# Designing a minibinder against a PepSY domain-containing protein

The target, a PepSY domain-containing protein from Hyphomicrobiales: MCSPAGVIAQSPLHTQPNQKEKQKLAEQIAAEGLNCPRVGVVDDAGKDDRGTMIRIHCRSLNGSASWDVRGIAAKGTDGLRFEAW

The starting binder, 94 residues long: SEEEELVKVSEEVRRRLIRRVREILRRKARRNPGIDVSEETVLENAARALSRYRQYRRAEARAQGGAAAQAQESDETILDKLVILAIIIINALN

Structure prediction before any mutation:
């Protein structure tokens, strides 16, 4: 099966943070009053006037529930802000 | 090789990433003077971000049988992803 030129199979950046990275993200998310006890995969989620967006996948401690948190890397900053997805 | 072409990052993108990493480390160091902002540390963190991006793209290309190889990303998109990776990596060092 051939796809013609111009087919875009581009997926978001699909990165698995290491354990230290996951722990730090979870701590920072909690510090902003949000819940992400187990951080999973992080994807890029576009850009707007607030900055570069990432989608942080979260799971409950027992793994039975999942949801997302938005990270915002604002222009000119050295870190992330967080909000509910 | 074709896999090397898929994950090749231009020298311009590398320089811009290094500049962004330097800015990130310097800002963190203003709040935490124990953070190393030497050029060696800047280059090391930029290299870690590049290595992780290239490993991701290689794994993606292998899993999709080359479909990702056809999805060329602009230098601006590559840089955005590299900066995200660098922020995540550097954030965990504190």
């Amino acid at each position: 099966m051939c796809s013609p030129a111009g087919v875009i199979a581009q997926s978001p950046l699909h990165t698995q943070p290491n354990q230290k990275e996951k722990q730090k993200l979870a701590e920072q998310i909690a510090a902003e009053g949000l819940n992400c006890p187990r951080v999973g995969v992080v994807d890029d989620a576009g850009k707007d006037d607030r900055g570069t967006m990432i989608r942080i996948h979260c799971r409950s401690l027992n793994g039975s529930a999942s949801w997302d948190v938005r990270g915002i890397a604002a222009k000119g900053t050295d870190g992330l802000r967080f909000e509910a997805w | 090789s074709e896999e090397e072409e898929l994950v090749k990052v231009s020298e311009e993108v590398r320089r811009r990433l290094i500049r962004r990493v330097r800015e990130i480390l310097r800002r963190k160091a203003r709040r935490n003077p124990g953070i190393d902002v030497s050029e060696e540390t800047v280059l090391e963190n930029a290299a870690r971000a590049l290595s992780r991006y290239r490993q991701y793209r290689r794994a993606e290309a292998r899993a999709q049988g080359g479909a990702a190889a056809q999805a060329q990303e602009s230098d601006e998109t590559i840089l955005d992803k590299l900066v995200i990776l660098a922020i995540i990596i550097i954030n965990a060092l504190n």

The site combined a target helix (K20 to Q28), a strand surface (V42 to I54, with A73) and flanking loops around L13 and D78. Initially, binder helix 1 lay against the D78 loop, helix 2 reached the target's L13 and E21, and helix 3 crossed the strands.

All structures and effects came from computed predictions, and none was measured. Each step placed substitutions in the template, the best binder up to that point.

## The charged rim and the strand surface

Step 1, R31Y + D80W, gave a binder predicted to hold the target far more loosely. Binder D80 had formed a salt bridge with target K47, while binder R31 only grazed target D78. The variant could not be placed reliably, so its contacts were unknown. Tryptophan cannot form that salt bridge and needs much more room, either of which may have hurt.

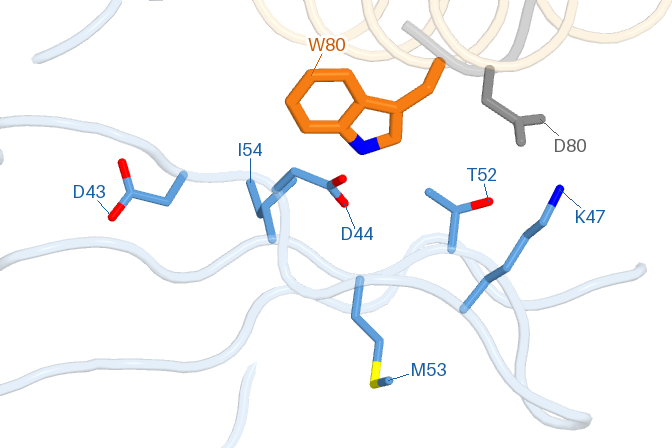
D80W near target K47, D44 and T52, with the old side chain gray, the new one orange and target residues blue. Dashes in these pictures mark polar contacts in a single prediction; only those that persist from model to model count as bonds in the text.

In step 2, I24M + Y56W produced tighter predicted binding. In helix 1, the flexible methionine packed against target D78, which isoleucine had hardly reached. In helix 2, tyrosine had rested on target L13, and the larger tryptophan added H14 and D44.

The binder also shifted. Its R20 gained a hydrogen bond to the backbone of target T77, its R27 left target G76 and formed a salt bridge with D78, and its K81 paired with target D44. Broader packing and better charge pairing plausibly explained the gain, though neither substitution could be credited alone. Both entered the template.

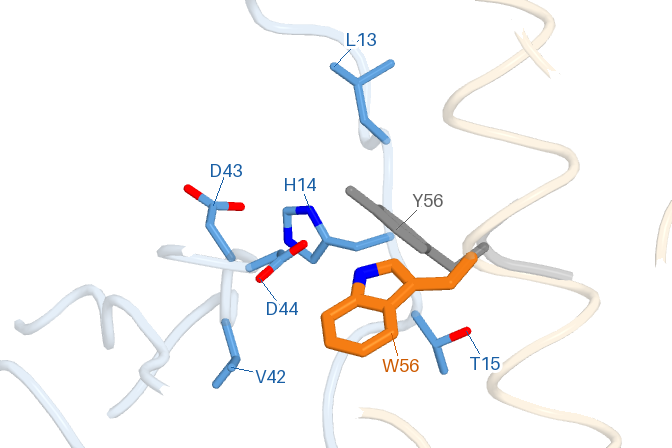
Y56W near target L13, H14 and D44, with the old binder laid onto the new pose.

Step 3, I84V + A92I, sharply weakened predicted affinity. In helix 3, I84 had sat on target T52, I54, A73 and L80, and A92 had fitted against target K20 and E21. No dependable pose emerged. Valine may have underfilled the first site, or isoleucine may have crowded the second.

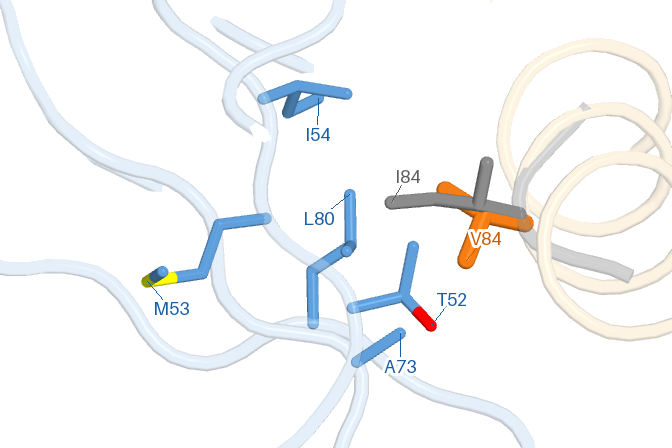
I84V near target T52, I54, A73 and L80, with the variant laid onto the earlier design's pose.

## The target helix and the D78 loop

For the Q64R + N91D variant of step 4, predicted affinity improved. Near the binder's C-terminus, N91 had by then only brushed target K24 and Q28, whereas aspartate made a hydrogen bond to Q28. A carboxylate is a good acceptor and may also have suited the nearby lysine.

Binder position 64 made no steady contact as either glutamine or arginine. Elsewhere, binder W56 gained packing on target T15 and D43 and a hydrogen bond to the V42 backbone, so part of the benefit may have been indirect. Both substitutions were carried forward.

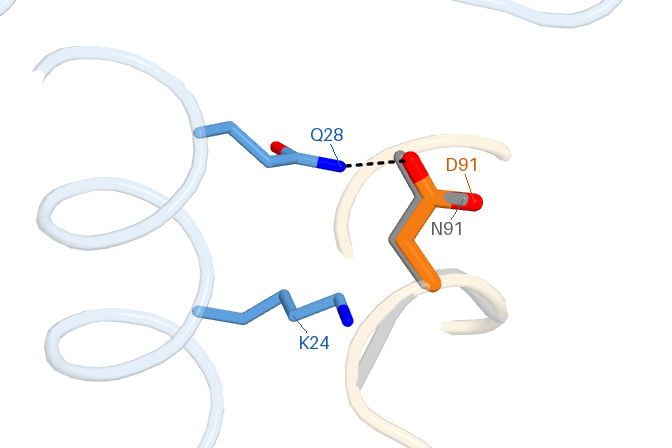
N91D beside target K24 and Q28.

With R27M + I89F in step 5, the binder was predicted to bind much more loosely. Binder R27 had paired with target D78, and I89 had been at the very edge of target E21. The modelled placement was too uncertain to interpret. Losing the charge pair was a likely cost, although the bulky phenylalanine could also have contributed.

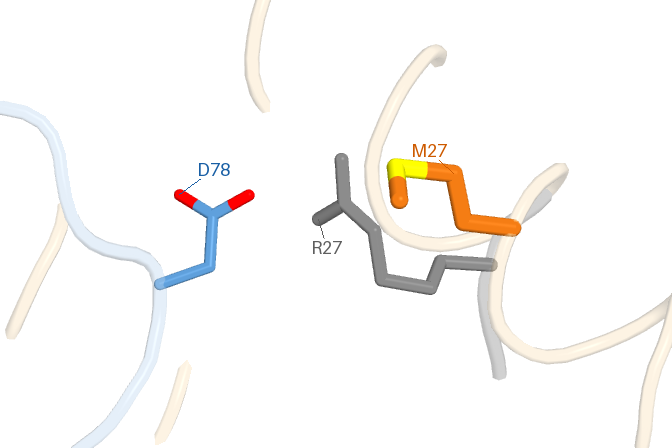
R27M near target D78, with the variant laid onto the earlier design's pose.

Step 6, M24F + E60Y, produced weaker predicted binding. Phenylalanine extended the packing of binder position 24 from target D78 to G79. Tyrosine removed an acid that had lain close to target D44, but found no lasting partner.

The pose moved, and the binder lost its hydrogen bond from R20 to target T77, along with the salt bridges from R27 to target D78 and from R48 to target E21. New contacts with the loop at G76 and D78 apparently did not compensate. The template was unchanged.

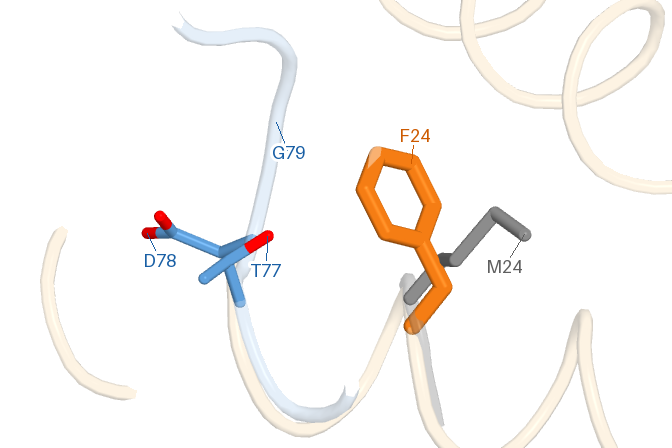
M24F near target T77, D78 and G79, with the old binder laid onto the new pose.

## The surfaces around target E21, L13 and L80

In step 7, R20E + I88V lowered predicted affinity. Binder R20 had engaged both the T77 backbone and D78 of the target. Glutamate held neither, as expected of an acid facing an acidic loop. Valine at binder position 88 still packed on target E21, but binder M24 and I87 lost their packing on target D78, suggesting that the hold on the loop had loosened.

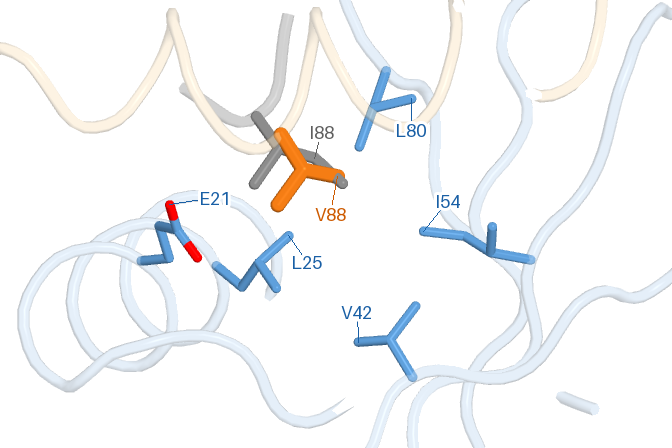
I88V near target E21, L25, V42 and I54.

For A63L + E73Y in step 8, predicted affinity declined. Binder A63, in helix 2, had packed on target L13, whereas leucine merely skimmed S11. In a binder loop, replacing E73 removed a like charge near target D44 but supplied no steady contact. Binder R20 also lost its hydrogen bond, and R48 its salt bridge. A small residue may simply have fitted better against the target's L13.

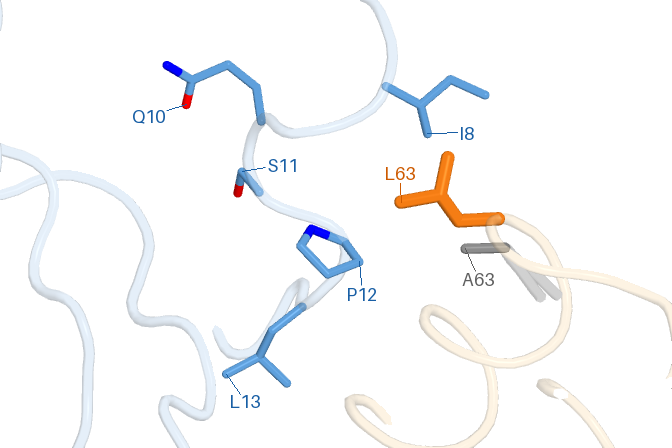
A63L near target S11, P12 and L13.

Step 9, E60V + I88E, made predicted binding far looser and left the binder's position unresolved. Valine removed the binder acid near target D44, but glutamate put a new one where I88 had packed on target E21, close to L25, V42 and I54. Burying a charge among these nonpolar residues, next to another acid, was a plausible cause.

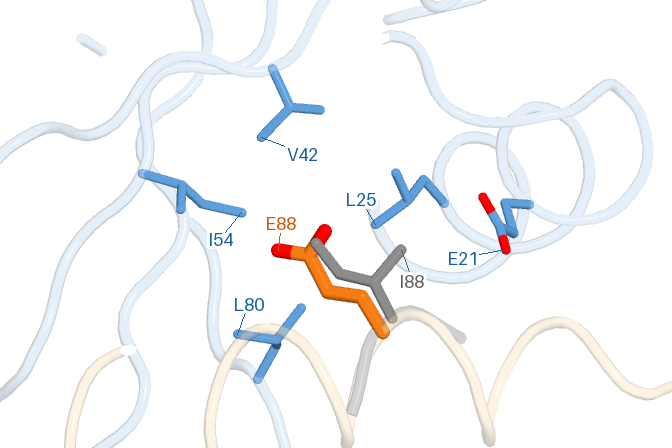
I88E near target E21, L25, V42 and I54, with the variant laid onto the earlier design's pose.

What M24F + A63I produced in step 10 was weaker modelled binding. Phenylalanine again touched target D78 and G79, while isoleucine gave up alanine's contact with target L13. The pose shifted, and binder R20, R27 and R48 lost the same bonds as in step 6, although binder R31 now paired with target D78. This repetition suggested that the rigid ring at position 24 displaced the binder, even as it touched more of the loop.

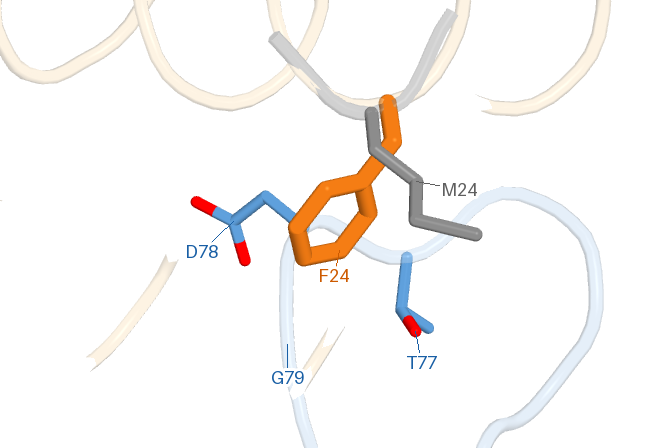
M24F against target D78 and G79, with the old binder laid onto the new pose.

Step 11, R48Y + I87M, greatly reduced predicted affinity. In helix 2, tyrosine exchanged the salt bridge to target E21 for a hydrogen bond to N18. In helix 3, methionine kept isoleucine's contacts with target G79 and L80 but traded D78 for A73. As the binder moved, its R20 and W56 lost their hydrogen bonds to the target backbone. The cost thus seemed to be spread across the interface.

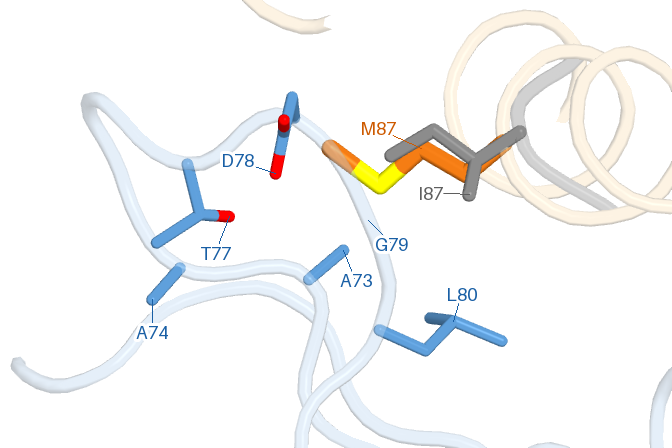
I87M near target A73, D78, G79 and L80.

For R20K + I88N in step 12, predicted affinity fell steeply, and no trustworthy complex was obtained. Lysine kept the charge of binder R20, but lacked the broad guanidinium group suited to engaging target T77 and D78 together. Asparagine put a polar group where I88 had packed on target E21. As in step 9, a polar residue at 88 accompanied a large loss, though neither step isolated it.

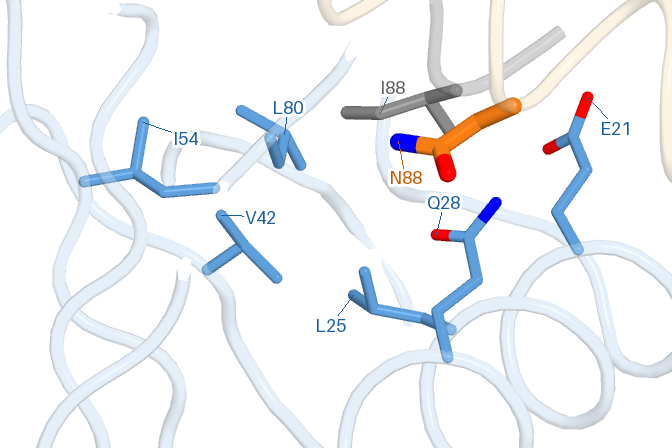
I88N near target E21, L25, V42 and I54.

## The L13 loop and the adjoining strands

With R20S + A59H in step 13, the binder was expected to bind more loosely. Serine, presumably too short, kept neither of arginine's bonds to the target loop. Histidine in helix 2 packed on target H14, where alanine had touched L13. Binder W56 also lost its hydrogen bond to target V42 and its packing on I54, so either substitution could have been responsible.

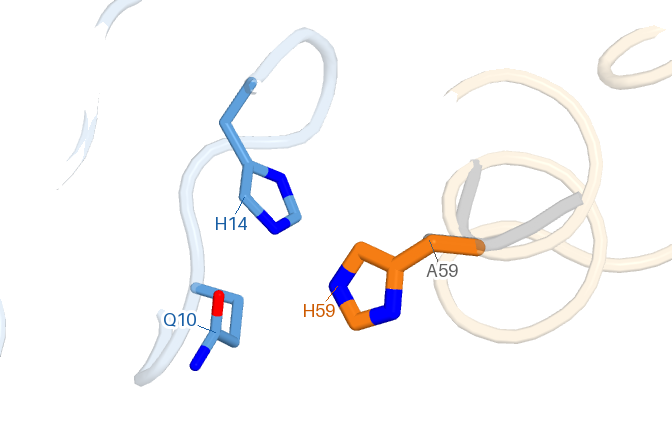
A59H near target Q10 and H14, with the old binder laid onto the new pose.

Step 14, I84V + L85I, produced essentially unaltered predicted binding, and the template stayed. Valine at binder position 84 kept target T52 and I54 but no longer reached M53, A73 or L80. Binder position 85 had no steady contact before or after. The tolerance of valine here pointed to A92I as the likelier problem in step 3, although the template had changed in between.

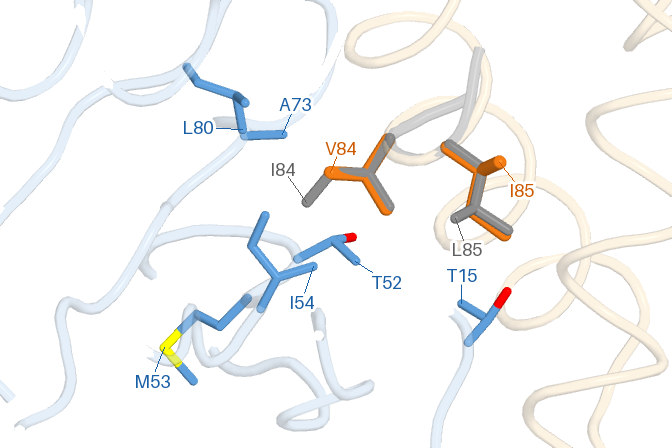
I84V + L85I near target T15, T52, I54 and L80.

In step 15, T77D + K81Y markedly weakened predicted affinity. Binder T77 had packed on target K47, and aspartate formed a salt bridge with it. Tyrosine at binder position 81 still packed on target D44, but replaced lysine's salt bridge with a hydrogen bond. Binder W56 lost its contacts with target T15, V42 and D43. Removing a positive charge and adding a negative one near the target's acidic D43 and D44 may have outweighed the new pairing.

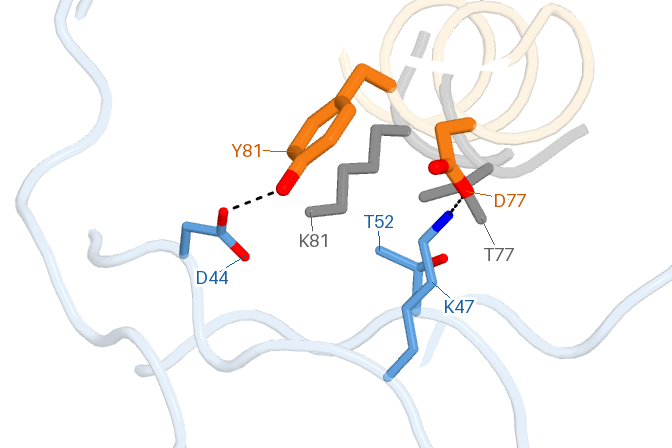
T77D + K81Y near target D44, K47 and T52.

For W56Y + T77S in step 16, predicted affinity declined. Tryptophan had spanned target T15, V42, D43, D44 and I54. Tyrosine instead packed on P12 and L13 and hydrogen bonded to the S11 and P12 backbone. Serine lost threonine's packing on target K47, and the pose shifted, breaking the salt bridge from binder R48 to target E21. Together with step 2, this suggested that tryptophan was better at tying helix 2 to the strands.

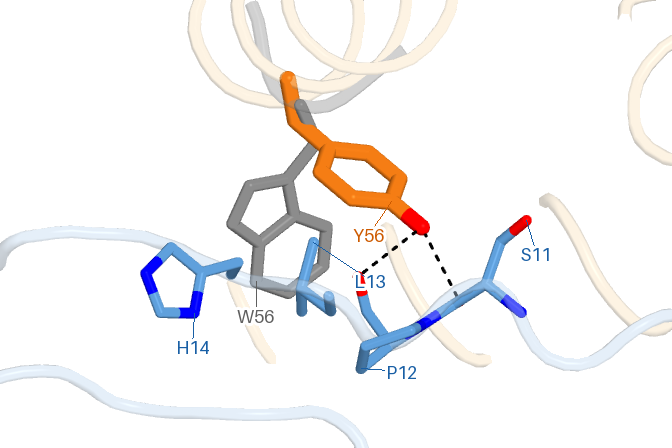
W56Y near target S11, P12 and L13, with the old binder laid onto the new pose.

## What the target wants from a binder

The best design was the template from step 4, carrying I24M + Y56W + Q64R + N91D. Its interface was modelled with confidence, and it was predicted to bind far better than the starting binder.

Its sequence: SEEEELVKVSEEVRRRLIRRVREMLRRKARRNPGIDVSEETVLENAARALSRYRQWRRAEARARGGAAAQAQESDETILDKLVILAIIIIDALN

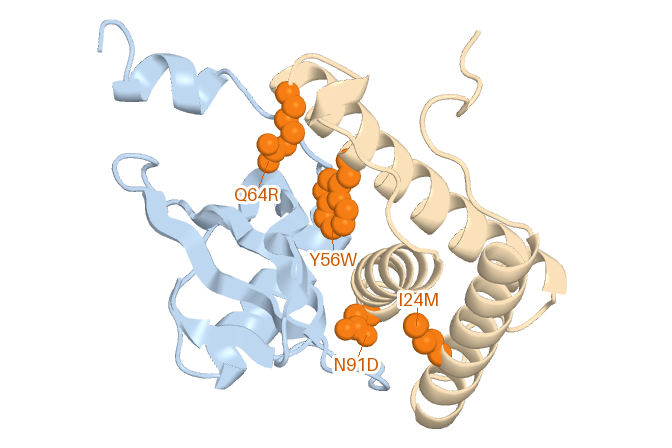
The whole final complex, with the target pale blue, the binder pale orange and the side chains that differ from the start shown as orange spheres.

Because substitutions came in pairs, the preferences at single positions remained inferences. At the centre, the predictions favored tryptophan at binder position 56, across the target's T15 and strands, and aliphatic residues at 84, 87 and 88. Isoleucine served at all three, and valine was tolerated at 84.

Around the rim, they favored complementary charges: binder R20 and R27 for target D78, R48 and R52 for target E21, K81 for target D44, and D80 for target K47. Methionine at binder position 24 suited the D78 loop, and aspartate at 91 suited target Q28.

The predictions argued against polar residues at binder position 88, phenylalanine at 24, and anything bulkier than alanine at 59, 63 or 92. Variants that removed the binder acids near target D44 brought no net gain. Above all, the models disfavored new local contacts that came at the expense of the established salt bridges or the backbone hydrogen bonds made by binder R20 and W56.